Reshaping a minibinder for a Sphingomonas nucleoside diphosphate kinase regulator

The binder covers a surface of strands, loops and helical segments on the nucleoside diphosphate kinase regulator from Sphingomonas. Arginines are plentiful there, interspersed with aspartates, threonines and a few nonpolar side chains. The binder itself is a helical miniprotein of 78 residues. All structures and binding effects described here are predictions, and none comes from a measurement.

Target sequence: MYEVLTGGGERPPLHLGERESDLVSNLAVRAEHRQPLVAAMLLAEIDRAEIHDDANLPGDVVTLGATVKFVDERTARLRTVTLVLPGDANISLGRISILTPIGAALYGLSAGQTIDWPDRTGEQRRIRILAVEQPVRT

Starting binder sequence: MNLRDKKIIKEFKKILDEELKKEAKIYKEAGAKRSSLKDALTSAADDVISHFEANLDISDEVIEVFDKAKEKLIKKHL

In silico complex, binder last:
Amino acid sequence: MYEVLTGGGERPPLHLGERESDLVSNLAVRAEHRQPLVAAMLLAEIDRAEIHDDANLPGDVVTLGATVKFVDERTARLRTVTLVLPGDANISLGRISILTPIGAALYGLSAGQTIDWPDRTGEQRRIRILAVEQPVRT
Amino acid sequence: MNLRDKKIIKEFKKILDEELKKEAKIYKEAGAKRSSLKDALTSAADDVISHFEANLDISDEVIEVFDKAKEKLIKKHL
């Protein structure tokens, strides 16, 4: 039986927070001239997403500040990263900008989902979300 | 090449070497084949390059230096 959940034009919409996705949308618009591919993908994902109050998102949805464990299925490379705004990025601390190809690919996904995303050279990467942890309050 | 670009390149090489060293240790301790190690290091290096591209206005000249350093540092850690 073919899995209908892994792609195609009839994917269920993503689930995003209203306030956060407005902020991400503004970032994407401002980045269009420097990073047109990343900006276009973020804007398209936000446009098709189901929007909720930020407090109502399930805890396994990748949001800003979330720590995401995922595997690159080509290499079996396990990564743990925190998705952040560009100004907060620090790769040595595992904080990646939402305005990177991988950061944009992760946004709005949930644990258990996979996505195919072209890397900076155009090669397809397949990643699978293993776990999402929201930031610990203070 | 200006001083800003030289500082960016220096920081890039430092971070790339550190990230590749960490990644290589994981794969070597797991007994990974050399081809799998090379693929993992390539993926890690591309992530570092993407980080710099997203956070800084990087000229084509600097990107060429990044790509050259990528090849050299991957080979170092194989």
């Amino acid at each position: 039986m073919y899995e209908v959940l892994t792609g195609g034009g009839e994917r269920p919409p993503l689930h995003l927070g209203e306030r956060e996705s407005d902020l991400v949308s503004n970032l994407a618009v401002r980045a269009e001239h420097r990073q047109p591919l990343v900006a276009a993908m973020l804007l398209a994902e936000i446009d098709r997403a189901e929007i909720h109050d930020d407090a109502n998102l399930p805890g396994d949805v990748v949001t800003l500040g979330a720590t995401v464990k995922f595997v690159d299925e080509r290499t079996a490379r396990l990564r743990t990263v925190t998705l952040v705004l560009p100004g907060d990025a620090n790769i040595s601390l595992g904080r990646i900008s939402i305005l990177t190809p991988i950061g944009a690919a992760l946004y709005g996904l949930s644990a258990g989902q996979t996505i195919d995303w072209p890397d900076r050279t155009g090669e397809q990467r397949r990643i699978r979300i293993l776990a999402v942890e929201q930031p610990v309050r203070t | 090449m200006n001083l800003r670009d030289k500082k960016i390149i220096k920081e890039f090489k430092k971070i790339l070497d550190e990230e590749l060293k960490k990644e290589a240790k994981i794969y070597k301790e797991a007994g990974a084949k050399r081809s799998s190690l090379k693929d993992a290091l390539t993926s890690a290096a591309d992530d570092v390059i993407s980080h710099f591209e997203a956070n800084l206005d990087i000229s084509d000249e600097v990107i060429e230096v990044f790509d050259k350093a990528k090849e050299k540092l991957i080979k170092k850690h194989l």

In the starting model, the binder's first helix meets target T75 and R77, its second helix supplies most of the interface, and its third helix reaches target R120. Each step makes one change to the best design so far, called the incumbent, and is judged against it.

Does D46N, in the binder's second helix, make the association with the target less stable?

Prediction: No, the association becomes more stable. Binder D46 rests against target R120 and forms a salt bridge with it, but also sits near the negative charge of target D119. Asparagine has a similar shape with no charge, and still lies against R120. Relief from the repulsion seems to be worth more than the lost salt bridge. D46N is carried forward.

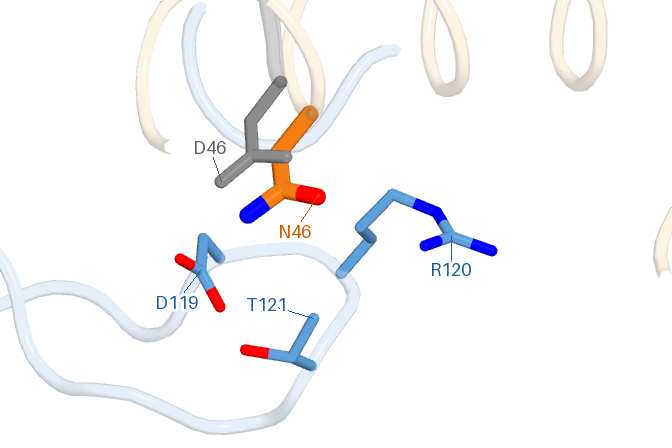
D46N is shown with target D119, R120 and T121, with the old side chain in gray, the new one in orange and target residues in blue. Dashes in these pictures mark polar contacts in a single prediction; the discussion ignores those that don't recur across predictions.

What is the expected binding outcome of H51L, also in the second helix?

Prediction: Probably much diminished binding. Binder H51 nestles against target A89 and I91, whereas the leucine variant cannot be placed reliably on the target. Leucine might look suited to such nonpolar neighbors, so the result suggests that the flat ring or polar nitrogens of histidine matter. H51 stays.

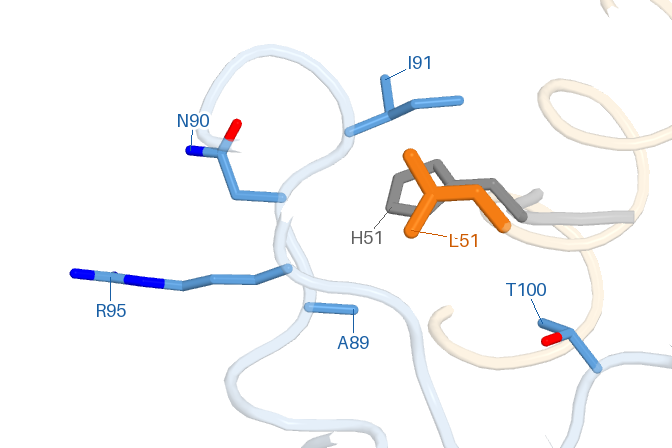
H51L is shown among target A89, N90, I91, R95 and T100.

Could you tell me whether S36L, in the second helix, tends to improve or spoil binding?

Prediction: It tends to improve it. Binder S36 has no lasting contact with the target, while the longer leucine reaches target T75. Binder Y27 also gains a hydrogen bond to the backbone of target R77. Threonine offers a methyl group for nonpolar packing, and the leucine may use it to settle this end of the interface. S36L joins D46N in the incumbent.

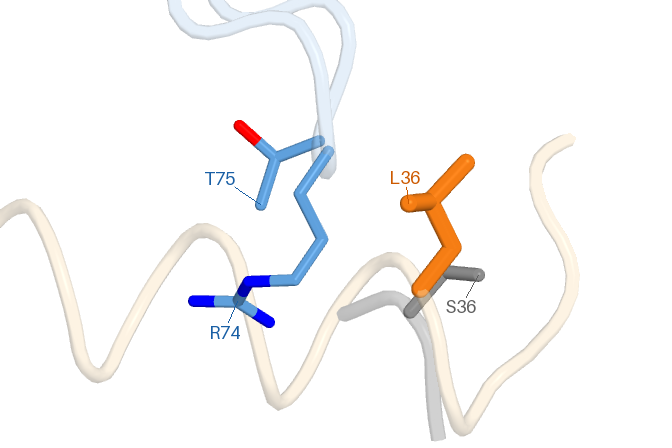
S36L appears beside target R74 and T75.

Does the binder hold the target better with S43D in the second helix?

Prediction: No, about the same. Binder S43 hydrogen bonds to target R77 and R125. Aspartate instead leans on R125 and forms a salt bridge with target R74, which binder D39 now touches too. However, the new charge lies close to target D72 and D119, so gains and penalties plausibly cancel. The incumbent keeps its serine.

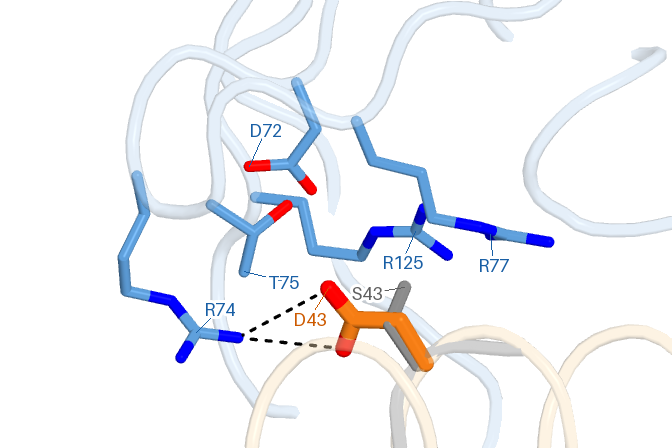
S43D is drawn with target D72, R74, T75, R77 and R125.

A quick question: does N55Y, in the second helix, make the binder bind better?

Prediction: No, it binds far worse. Binder N55 only grazes target R34, P86 and A89, yet with tyrosine no dependable bound arrangement emerges. Those faint contacts do not explain so large a loss, though there may be too little room for an aromatic ring. The change is dropped.

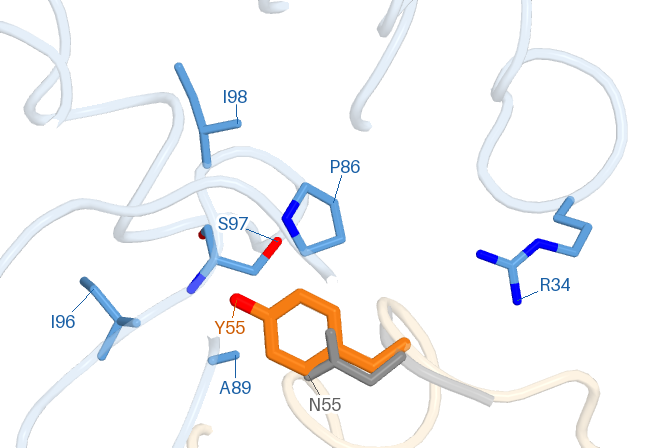
N55Y is laid onto the earlier design's pose, near target R34, P86, A89 and S97.

Does E53I, in the second helix, make the association less stable?

Prediction: Yes, it becomes much less stable. Binder E53 forms a salt bridge with target R120, and the isoleucine variant has no well-defined position on the target. Isoleucine cannot pair with the charge of an arginine, which is a likely source of the trouble. The incumbent retains E53.

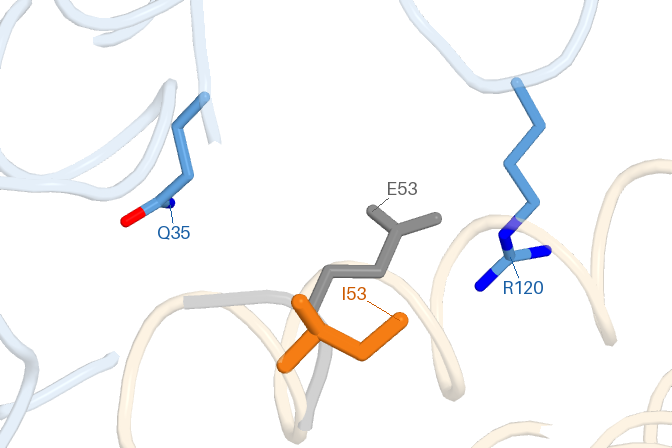
E53I is shown with target Q35 and R120.

What should be expected of D67S, in the third helix?

Prediction: Probably a large drop in binding. Binder D67 also makes a salt bridge with target R120, while serine makes no consistent target contact. Binder K70 ceases to sit near the like charge of R120, but any relief is evidently too small to compensate. The aspartate may serve both to hold the arginine and to offset the nearby lysine. D67 remains.

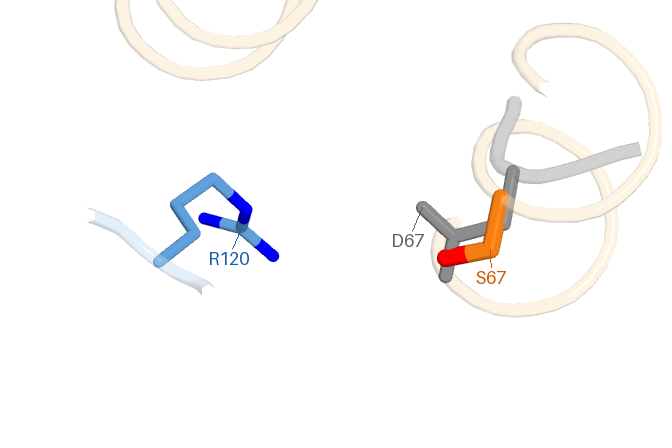
D67S appears alongside target R120.

Would N55F, back in the second helix, tend to improve binding or spoil it?

Prediction: It tends to spoil it badly. The light touch of binder N55 on target R34, P86 and A89 gives way to a complex too uncertain to interpret. Phenylalanine lacks the hydroxyl of tyrosine and also fares poorly, which points to the bulky ring or the loss of the small amide. Asparagine stays.

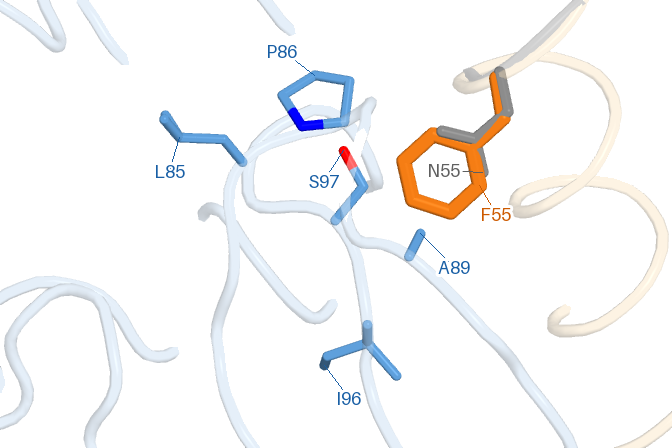
N55F is overlaid on the earlier design's pose, with target L85, P86, A89, I96 and S97.

Does the binder bind the target better with D39L in the second helix?

Prediction: No, far worse. Binder D39 just brushes target R74 and T75 in this incumbent, and the leucine variant finds no convincing way to dock. Direct contacts say little about why. Charges attract over a distance, so the aspartate may help near R74 without fitting tightly against it. D39 is kept.

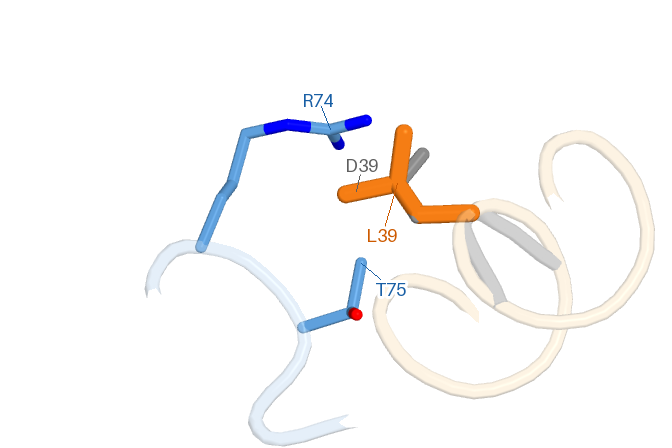
D39L is placed on the earlier design's pose, next to target R74 and T75.

Briefly, does N46M, in the second helix, make binding better?

Prediction: No, binding falls sharply. Binder N46 lies against target R120, but with methionine the binder's placement becomes unreliable. Methionine is also uncharged, so avoiding repulsion from target D119 cannot be the whole requirement. Taken together, the variants suggest that this position suits a short, polar, neutral side chain. N46 stays.

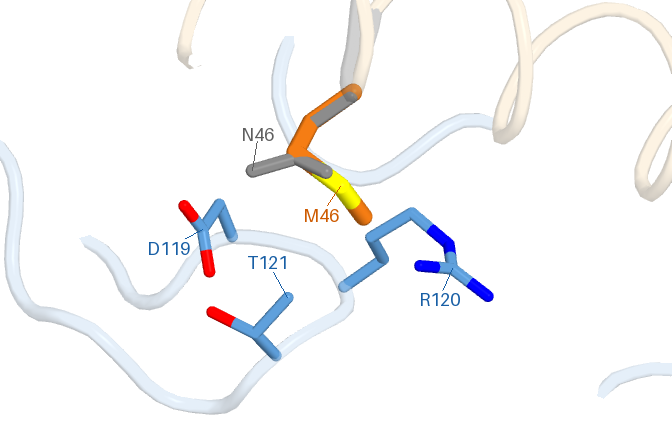
N46M is superimposed on the earlier design's pose, with target D119, R120 and T121.

Is the association less stable with E53L in the second helix?

Prediction: Yes, far less stable. The salt bridge from binder E53 to target R120 is no longer possible, and no trustworthy complex is modelled. Leucine generally suits a helix better than isoleucine does, so the missing carboxylate is a likelier shared cause than poor helix formation. The incumbent is unchanged.

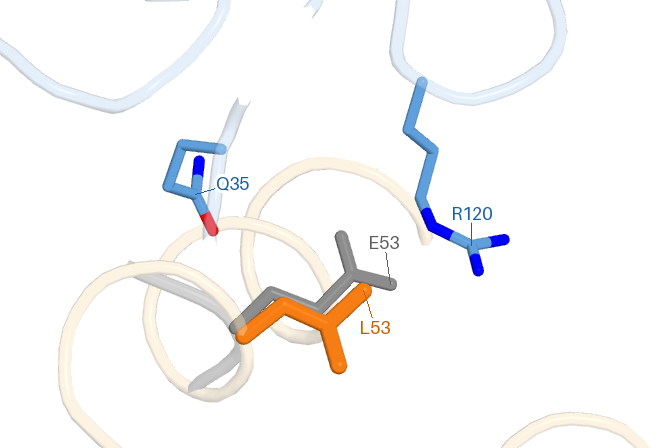
E53L is laid onto the earlier design's pose, beside target Q35 and R120.

What is the expected binding outcome of Y27K, in the first helix?

Prediction: Probably improved binding. Binder Y27 rests on target R77 and hydrogen bonds to the backbone of target T75 and R77. Lysine keeps the bond to T75 and shifts to target A76, bonding to its backbone and lying against it. Binder A40 now meets R77. A flexible side chain ending in an amino group suits backbone carbonyls, and removing the ring may let the second helix approach R77. Y27K is carried forward with D46N and S36L.

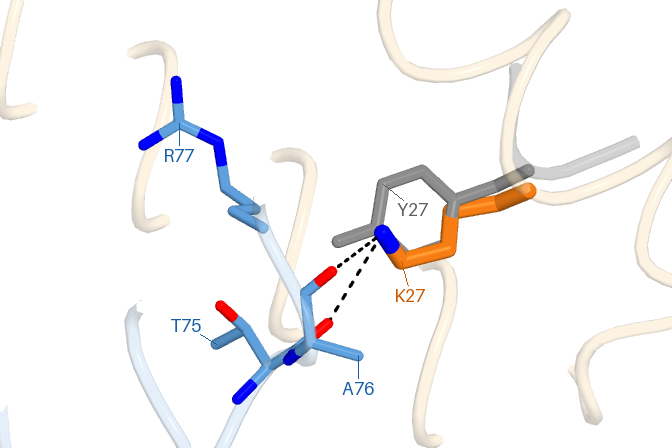
Y27K is shown with target T75, A76 and R77.

Could you say whether E53A, in the second helix, tends to help or harm binding?

Prediction: It tends to harm it greatly. In this incumbent, binder E53 has a backbone hydrogen bond to target R34 as well as its salt bridge with target R120. Alanine maintains neither, and a new hydrogen bond from binder N46 to R120 does not make up the difference. Since small and large nonpolar replacements all lose, the glutamate itself appears to be what counts. E53 is retained.

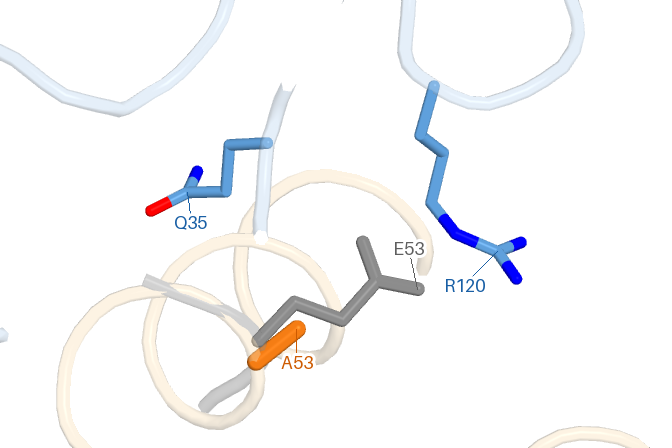
E53A is drawn with target Q35 and R120.

Does the binder bind better with K27E in the first helix?

Prediction: No, much worse. Glutamate gives up the lysine's backbone hydrogen bonds to target T75 and A76 for a salt bridge with target R77. Binder E19 gains a hydrogen bond to target S92, but binder I15 leaves target I91, and binder A40 and S43 lose their contacts with R77. A carboxylate cannot donate hydrogen bonds to carbonyls, and it may draw R77 away from its other partners. K27 stays.

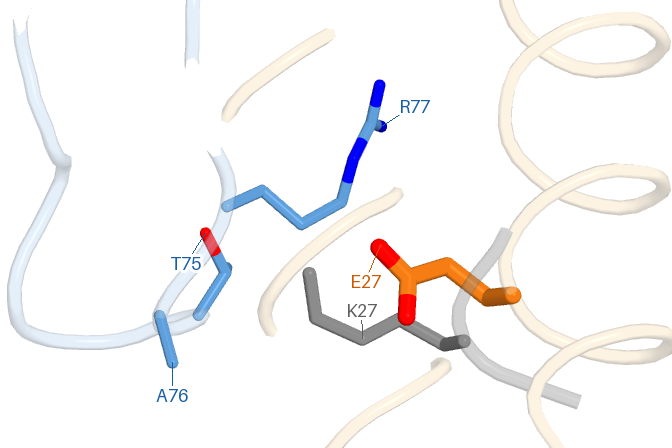
K27E appears with target T75, A76 and R77.

A quick question: does A40H, in the second helix, improve binding?

Prediction: No, it binds far worse. Histidine touches target R77 just as binder A40 does, but the surroundings suffer. Binder K27 loses its hydrogen bond and packing with target A76, and binder L36 parts from target T75. The larger side chain probably props this end of the interface open. Alanine is kept.

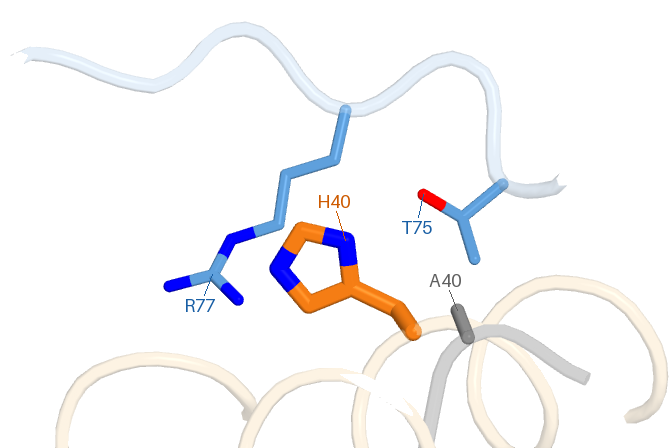
A40H is shown near target T75 and R77.

Does A54L, in the second helix, make the association less stable?

Prediction: Yes, it becomes much less stable. Binder A54 sits against target L99. Leucine contacts target T100 instead, while binder S50 loses its own contact with T100 and binder A44 comes against target R77. Such distant rearrangement suggests that the helix shifts to accommodate the extra bulk. This step leaves the incumbent as it is.

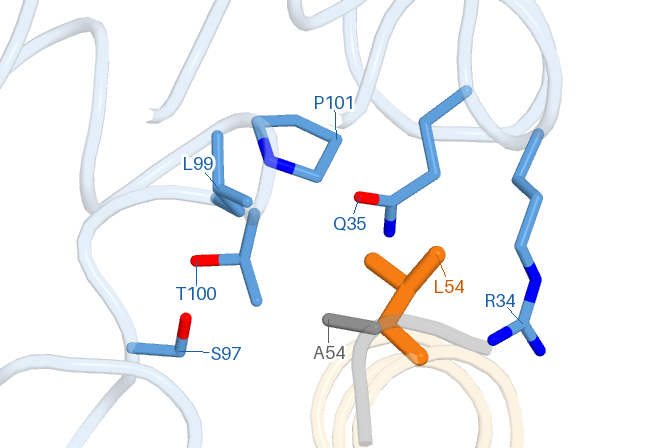
A54L is drawn among target R34, Q35, S97, L99, T100 and P101.

What is the expected outcome of D57Y, in the loop after the second helix?

Prediction: Probably about the same binding. Binder D57 only skims target R34, and tyrosine does likewise. The position seems to lie at the rim of the interface, where neither the charge nor the ring has much to engage. The change is not adopted.

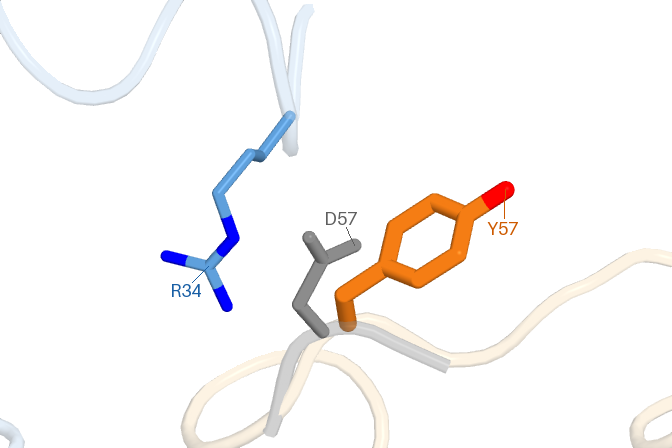
D57Y is shown beside target R34.

The best design overall carries Y27K, S36L and D46N, and it is predicted to bind far better than the starting design.

Final binder sequence: MNLRDKKIIKEFKKILDEELKKEAKIKKEAGAKRSLLKDALTSAANDVISHFEANLDISDEVIEVFDKAKEKLIKKHL

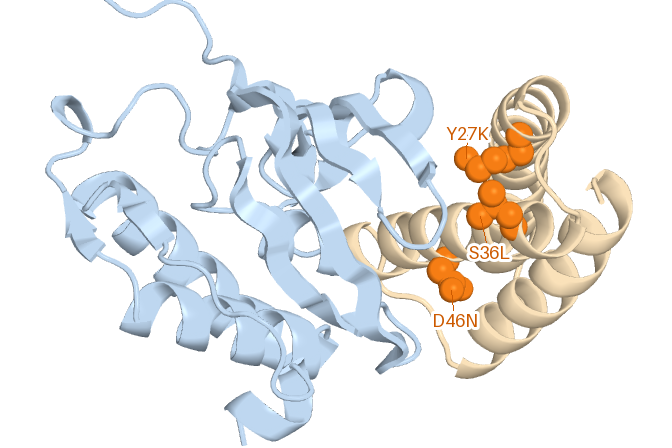
The whole final complex is shown with the target in pale blue, the binder in pale orange and the side chains that differ from the start as orange spheres.

What does this target want from a binder?

The predictions favor acidic side chains placed selectively against the target's arginines. Binder E53 and D67 pair with target R120, and binder D39 pairs with target R74 in the final model. Every tested replacement of these residues is very costly. Binder E23 and D47 also form salt bridges with target R77, though no step tests them. Near target D119, the models prefer a compact, neutral amide at binder position 46, and an acid at position 43 offers no advantage over serine.

Around target T75 and A76, the predictions favor leucine for nonpolar packing at binder position 36 and lysine as a hydrogen bond donor to the backbone at position 27. They also favor keeping binder H51 against target A89 and I91, and small alanines at binder positions 40 and 54, facing target R77 and L99 respectively.

The changes they disfavor in the binder are extra bulk at 40 or 54, aromatic rings at 55, methionine at 46, leucine at 51, an acid at 27, and loss of the acid at 39, 53 or 67. In these models, a new salt bridge or a larger side chain has to be weighed against the neighboring contacts it disturbs.